# A minibinder at the FAD-binding domain of NADH-cytochrome b5 reductase-like protein

The starting design is a helical minibinder of 91 residues, modelled against the FAD-binding FR-type domain of human NADH-cytochrome b5 reductase-like protein.

Target sequence: ETFVAFCIIAMDRLTKDTYRVRFALPGNSQLGLRPGQHLILRGIVDDLEIQRAYTPISPANAEGYFEVLIKCYQMGLMSRYVESWRVGDTAFWRGPFGDFFYK

Starting design: SKLEKVKEEIMKELKKTPGISVEERAAVMKKLALKLLEVSKEEGGDPEFYKIFKQILKDAGDDADFTFRRAMGIIQFMFSEDEEFNAFFLQ

Folding the sequences together gives this model.
């Protein structure tokens, strides 16, 4: 239930409706995500709280960052939230979750 | 629809009891992600989207963990606005 703020340090438009977004981690730390785990992004749009699951596409051992694929330019609430993002903004994540490999 | 059918296949796989190897699970999820990309293209999706996302999967090489992460990242991206799909991951 604890949300952690991560700063957006890069946003790359891969397609008309896809961003690849890079978030900073403290120092040279690694995210520490085990195989099969994911994170949950919290957004607020029109006073509605929304949460969506994302699995980073960056290497597990990447130091100082993680990257996610995020949809934009859609009619959905999360897309509208993400369209407000700029480099330097923060976003709130919680996790890790998931046990798709081992219990 | 074909897209809904692929969604159901993915959810069925995600509900299976854990205990199989990372390699086996990654291979299954890669296959499902590729099927999802193909169906999206067949239903009028952007060819550039298909090309880019297929390359994202290929770039994981033989690393099972990286393959699974990219497959899951694509799948979750594709269904990010689907309430039923996201409820599965939220507690």
């Amino acid at each position: 239930e604890t949300f952690v703020a991560f700063c957006i340090i890069a946003m790359d438009r891969l397609t008309k409706d896809t961003y690849r977004v890079r978030f900073a981690l403290p120092g040279n730390s690694q995210l520490g995500l085990r195989p099969g785990q994911h994170l949950i992004l919290r957004g607020i749009v029109d006073d509605l709280e929304i949460q969506r699951a994302y699995t980073p596409i960056s290497p597990a051992n990447a130091e100082g960052y993680f990257e996610v694929l995020i949809k934009c330019y859609q009619m959905g609430l999360m897309s509208r939230y993400v369209e407000s993002w700029r480099v330097g903004d923060t976003a709130f994540w919680r996790g890790p979750f998931g046990d798709f490999f081992y219990k | 629809s074909k897209l809904e059918k692929v969604k159901e296949e993915i959810m069925k796989e995600l509900k299976k009891t854990p205990g199989i190897s990372v390699e086996e699970r990654a291979a299954v999820m890669k296959k499902l992600a590729l099927k999802l990309l193909e169906v999206s293209k067949e239903e009028g999706g952007d060819p550039e989207f298909y090309k880019i996302f297929k390359q994202i999967l290929k770039d994981a090489g033989d690393d099972a963990d990286f393959t699974f992460r990219r497959a899951m990242g694509i799948i979750q991206f594709m269904f990010s606005e689907d309430e039923e799909f996201n409820a599965f991951f939220l507690q």

The binder's fourth helix runs through the middle of the interface, where its Arg69, Arg70 and Gln76 hydrogen bond to the target's backbone and its Phe77 lies against target Leu69. The third helix rests alongside, the first two reach toward target Phe100, Phe101 and Tyr102, and the fifth covers target Arg52 and Ala53. All structures and binding effects here are computed, and only experiments could confirm them.

## Design 1

Asp65Trp + Phe68Thr is expected to hurt binding severely. Tryptophan adds contact with target Arg34, but threonine trades target Gly36, Phe100 and Phe101 for Pro35, and the binder shifts. Either the added bulk or the small, polar replacement for a ring could be responsible. The starting design remains the parent sequence.

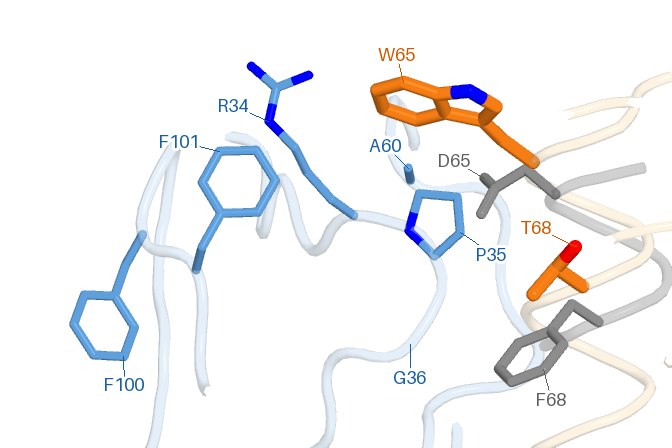
Asp65Trp and Phe68Thr, with old side chains in gray, new ones in orange, and target residues including Arg34, Pro35 and Phe100 in blue. These views use one predicted model apiece and draw its polar contacts as dashes; only those that persist from model to model count as bonds in the text.

## Design 2

Phe77Leu leaves predicted binding about the same and is not kept. Leucine loses target Thr18 but still meets Leu69, Ile70 and Lys71, while its backbone hydrogen bond moves from target Lys71 to Tyr73. This patch does not appear to need an aromatic ring.

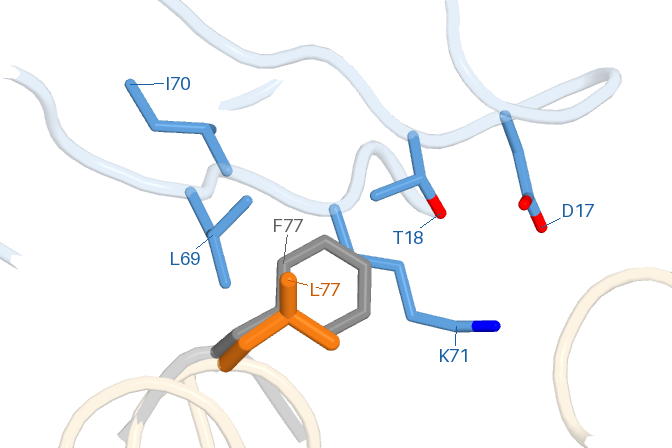
Phe77Leu beside target Thr18, Leu69, Ile70 and Lys71.

## Design 3

Pro18Lys makes little difference in the model and is set aside. The loop proline rests on target Phe101 and Tyr102, whereas lysine only grazes Phe101. Binder Thr17 now meets that ring, which may offset the loss.

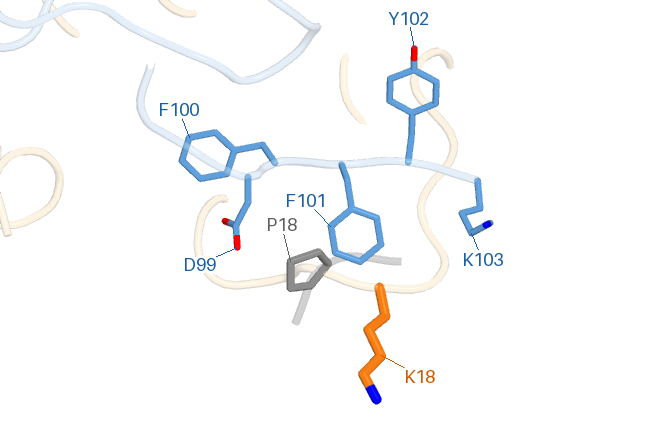
Pro18Lys near target Phe100, Phe101 and Tyr102.

## Design 4

With Ile20Val, the design is about as likely to bind, by the model, and the parent sequence stands. Isoleucine only brushes target Phe101 and Tyr102, and valine only Phe101, so there is probably little packing to lose.

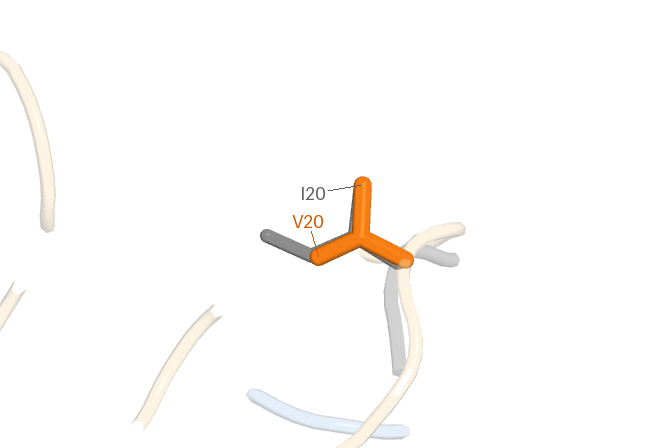
Ile20Val, with no target residue close enough to be drawn.

## Design 5

Asn86Tyr makes the design far less likely to bind, by the model, and is dropped. In the fifth helix, asparagine lies against target Arg52 and hydrogen bonds to the backbone of Ala53. Tyrosine keeps only the Arg52 contact, and the binder's third helix loses contacts with target Thr15 and Leu69. In this sequence, the ring seems to cost a hydrogen bond without finding new packing of its own.

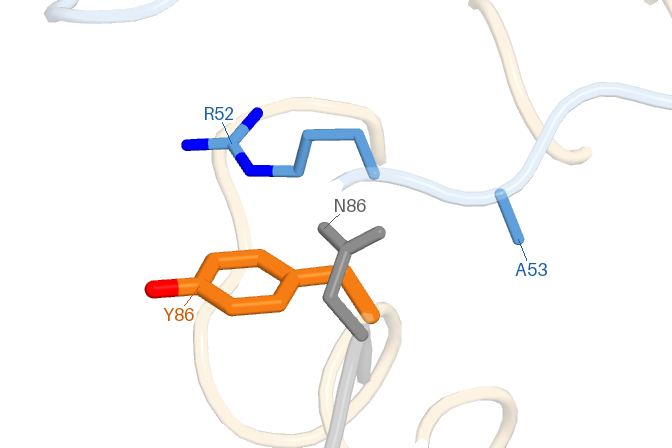
Asn86Tyr next to target Arg52 and Ala53.

## Design 6

Ile20Lys + Ile52Val + Phe77Ala is expected to help, and this design becomes the parent sequence. Binder Lys20 stays peripheral, while Val52 in the third helix keeps target Leu14 and adds Thr15. Alanine retains only target Leu69 from the phenylalanine's broad footprint, and the backbone of neighboring binder Met78 switches its hydrogen bond from target Lys71 to Tyr73. Removing the ring may let the end of the fourth helix settle better, though no mutation can be credited alone.

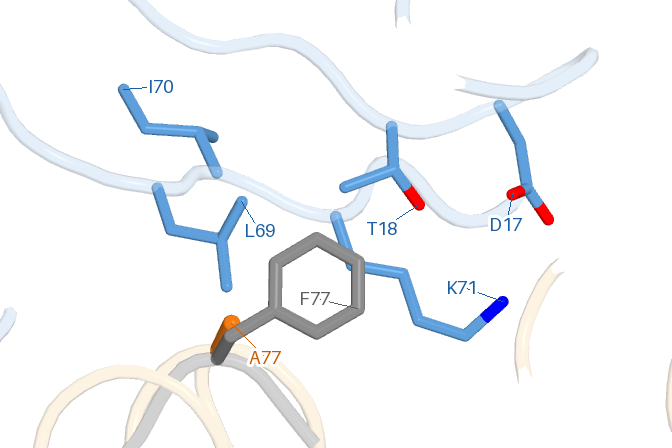
Phe77Ala facing target Thr18, Leu69, Ile70 and Lys71.

## Design 7

Glu48Asn + Glu81Gln is predicted to be neutral and is not carried forward. Binder position 48 hardly reaches target Thr15 in either form. The loop residue Glu81 forms a salt bridge with target Arg52 and hydrogen bonds to the backbone of target Leu77, Met78 and Ser79, a helix start well suited to a carboxylate. Glutamine keeps only contact with target Tyr73. The contacts do not explain why this costs so little.

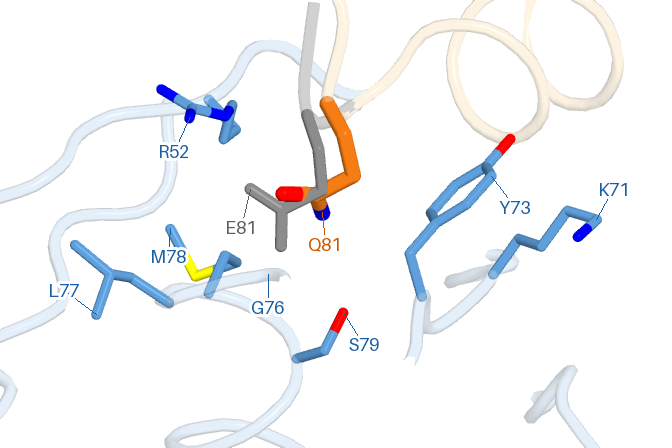
Glu81Gln among target Arg52, Tyr73, Leu77, Met78 and Ser79.

## Design 8

Asp65Asn + Gly73Ala + Gln76Lys is expected neither to help nor to hurt, so the parent sequence stays. Along the fourth helix, asparagine gains a hydrogen bond to target Tyr102, and alanine rests on target Thr55. Lysine loses glutamine's bond to the Thr55 backbone but keeps the one to its side chain and reaches target His38. Gains and losses may cancel.

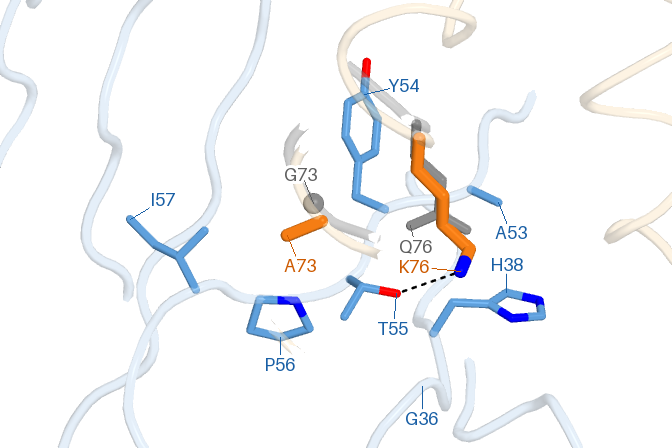
Gly73Ala and Gln76Lys over target His38, Ala53, Tyr54 and Thr55.

## Design 9

Val22Asp + Gln76Lys + Glu81Met is expected to hurt and is discarded. Aspartate in the second helix gives up valine's contact with target Phe101, and lysine again misses the backbone of target Thr55. Methionine touches target Tyr73 and Gly76 but cannot reproduce glutamate's polar bonds. Since changes at binder positions 76 and 81 are tolerated in other designs, the cause may be the charge at 22 or the accumulated losses.

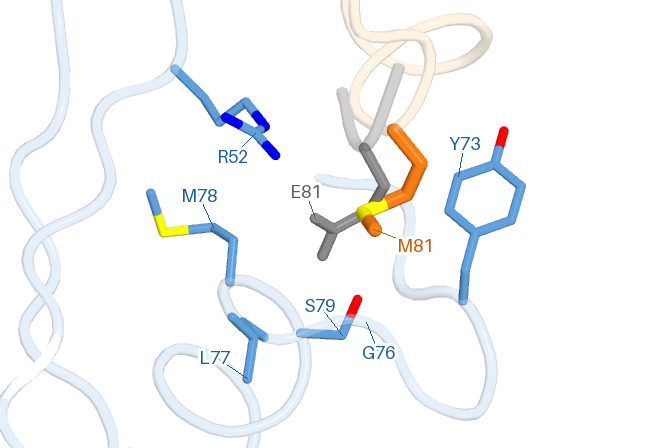
Glu81Met near target Arg52, Tyr73, Gly76 and Ser79.

## Design 10

Glu4Lys + Phe66Leu + Ser80Ala has no appreciable effect on modelled binding and is not adopted. Binder position 4 makes no lasting contact, and leucine keeps target Pro59 while losing Ser58. Alanine gives up contact with target Tyr54 and a hydrogen bond to the Lys71 backbone. Its own backbone still bonds to target Arg52, which may suffice to hold the loop.

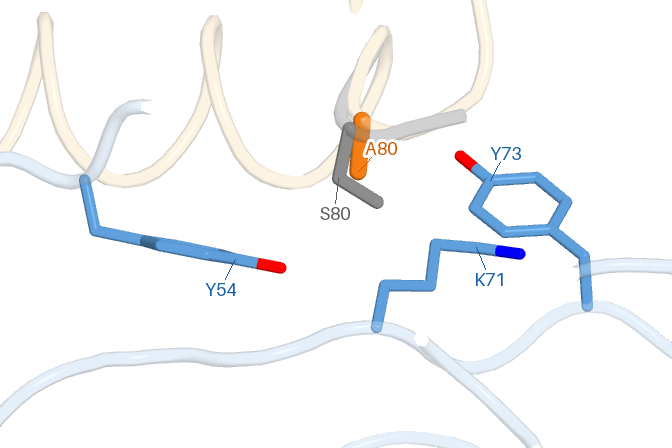
Ser80Ala beside target Tyr54, Lys71 and Tyr73.

## Design 11

The model finds Phe66Leu + Arg69Glu about as likely to bind as the parent sequence, which is retained. Leucine now only skims target Ile57 through Pro59. Glutamate loses arginine's hydrogen bond to the backbone of target Leu33 and its contact with Ala60, resting on Thr55 instead. This part of the fourth helix appears tolerant.

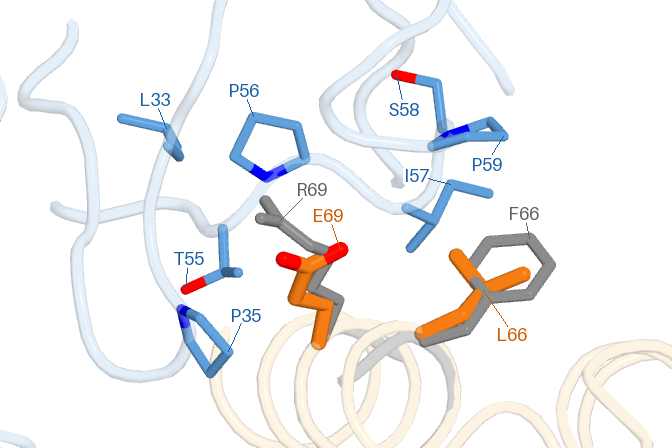
Phe66Leu and Arg69Glu with target Leu33, Thr55, Ser58 and Pro59.

## Design 12

Val22Ile + Phe66Gln + Asn86Tyr leaves expected binding level and is not kept. Isoleucine trades target Phe101 for Pro35, and glutamine hydrogen bonds to the backbone of target Ile57. Tyrosine again lacks asparagine's hydrogen bond, but now spreads across target Gln51, Arg52 and Ala53. That broader packing, the accompanying mutations or the different parent sequence may explain why the large penalty of design 5 is absent.

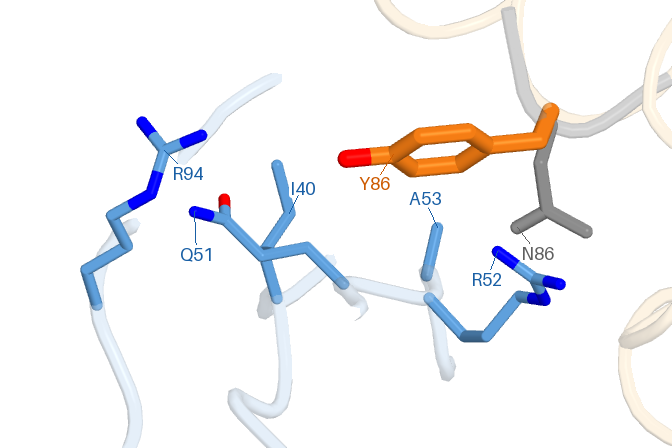
Asn86Tyr with target Ile40, Gln51, Arg52 and Ala53.

## Design 13

On its own, Arg69Glu is predicted to change little, and the parent sequence is unaltered. Glutamate leaves target Leu33 and Ala60 for Pro35. As in design 11, neither the positive charge nor the hydrogen bond to the target's backbone seems essential.

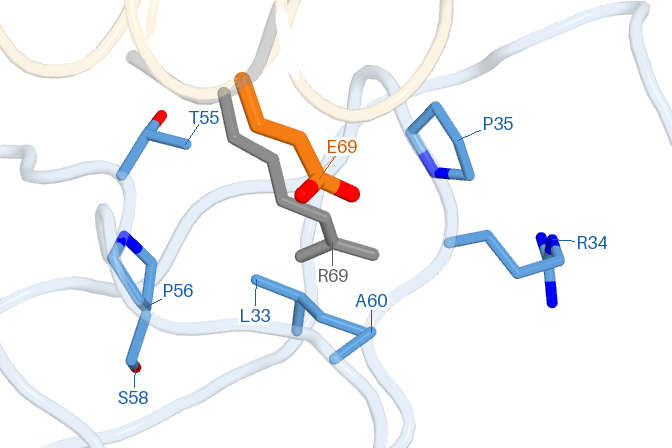
Arg69Glu near target Leu33, Pro35 and Ala60.

## Design 14

Met78Trp + Glu81Met comes out about even in the model and is set aside. Tryptophan preserves the contact with target Lys71 and the backbone bond to Tyr73, while methionine at 81 again forfeits the polar network. Binder Asp46 gains salt bridges to target Lys16 and Lys71, which may compensate, although it also approaches the like-charged target Asp17.

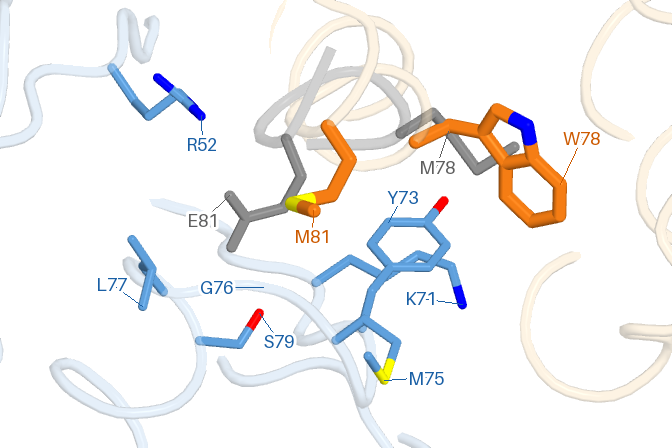
Met78Trp and Glu81Met alongside target Arg52, Lys71, Tyr73 and Gly76.

## Design 15

Phe68Leu makes the design more likely to bind, by the model, and joins the parent sequence. This fourth-helix side chain leaves target Gly36, Phe100 and Phe101 for Pro35, and binder Ile56 regains target Leu69. A compact hydrophobic group may suit the proline ring and let the helices sit better. Threonine also reaches target Pro35 in design 1, so that contact alone is insufficient, and its polarity or the accompanying tryptophan could explain the difference.

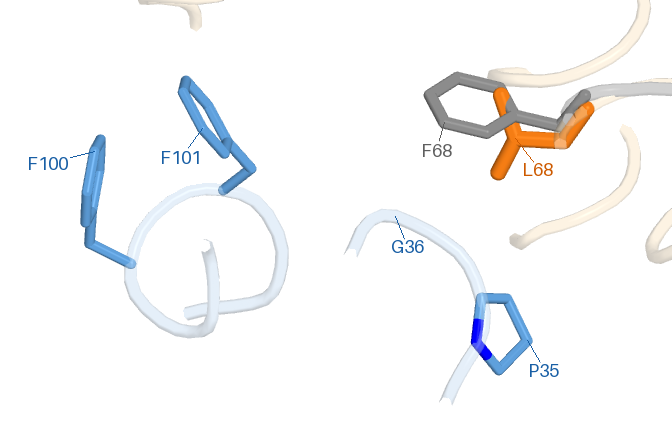
Phe68Leu with target Pro35, Gly36, Phe100 and Phe101.

## Design 16

Phe49Glu + Phe66Leu is expected to help slightly, and both mutations are carried forward. In the third helix, glutamate keeps phenylalanine's contact with target Lys71 and adds a salt bridge, though repulsion from target Asp17 may limit the benefit. Leucine holds target Pro59 but loses Ser58. The salt bridge is a plausible source of the gain, but neither mutation is tested alone.

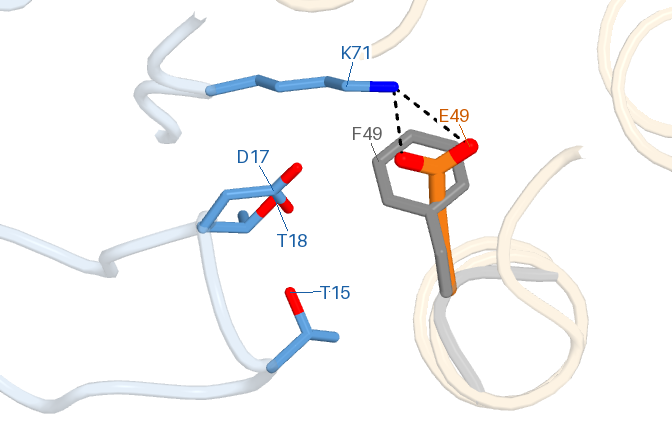
Phe49Glu near target Thr15, Asp17, Thr18 and Lys71.

## Design 17

With Ala77Phe + Glu81Thr, the design is less likely to bind, by the model, and the parent sequence stands. The restored ring again covers target Thr18 and Leu69 through Lys71, while binder Glu49 loses its salt bridge to that lysine. Threonine keeps only target Tyr73 of glutamate's partners. Crowding by the ring would agree with design 6, but the loss at binder position 81 may contribute.

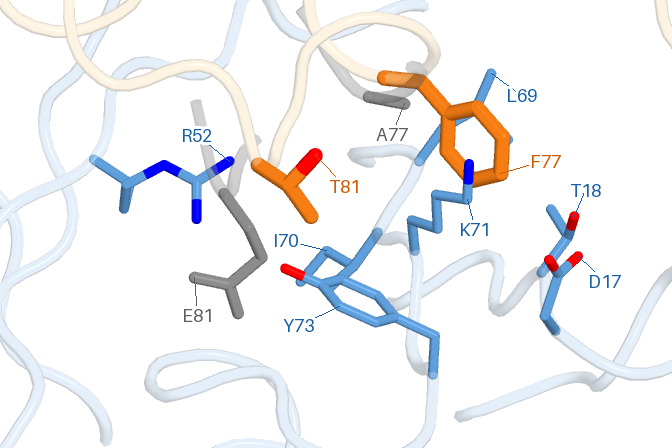
Ala77Phe and Glu81Thr with target Thr18, Arg52, Leu69, Lys71 and Tyr73.

## What the target asks of a binder

Design 16 is the best overall, with a confidently predicted interface, and by the model it is far more likely to bind than the start. It carries Ile20Lys + Phe49Glu + Ile52Val + Phe66Leu + Phe68Leu + Phe77Ala.

Final sequence: SKLEKVKEEIMKELKKTPGKSVEERAAVMKKLALKLLEVSKEEGGDPEEYKVFKQILKDAGDDADLTLRRAMGIIQAMFSEDEEFNAFFLQ

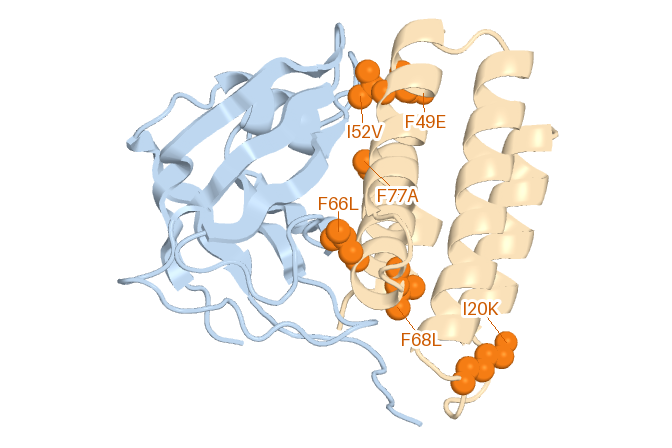
The final complex, with the target in pale blue, the binder in pale orange and side chains that differ from the start as orange spheres.

The predictions favor modest nonpolar side chains along the binder's fourth helix: leucine at 68 against target Pro35 and, less certainly, alanine at 77 against target Leu69. An acid at binder position 49 appears to suit target Lys71. Binder Phe53, Ile56, Met72, Phe89 and Leu90 supply further packing and Arg70 a hydrogen bond, though none is varied here.

The favored designs also keep polar groups that meet the target's backbone, with binder Gln76 at Thr55, Glu81 at the helix beginning with Leu77, and Asn86 at Ala53. Each can be replaced in some setting, but none of those designs improves predicted binding. Binder positions 18, 20, 66 and 69 appear permissive.

The predictions argue against tryptophan at 65 paired with threonine at 68, a ring at 77 together with loss of Glu81, and an acid at 22 combined with weakened polar contacts. Tyrosine at 86 is a risk that depends on its surroundings. On this surface, the model can prefer a smaller side chain even when a larger one touches more of the target.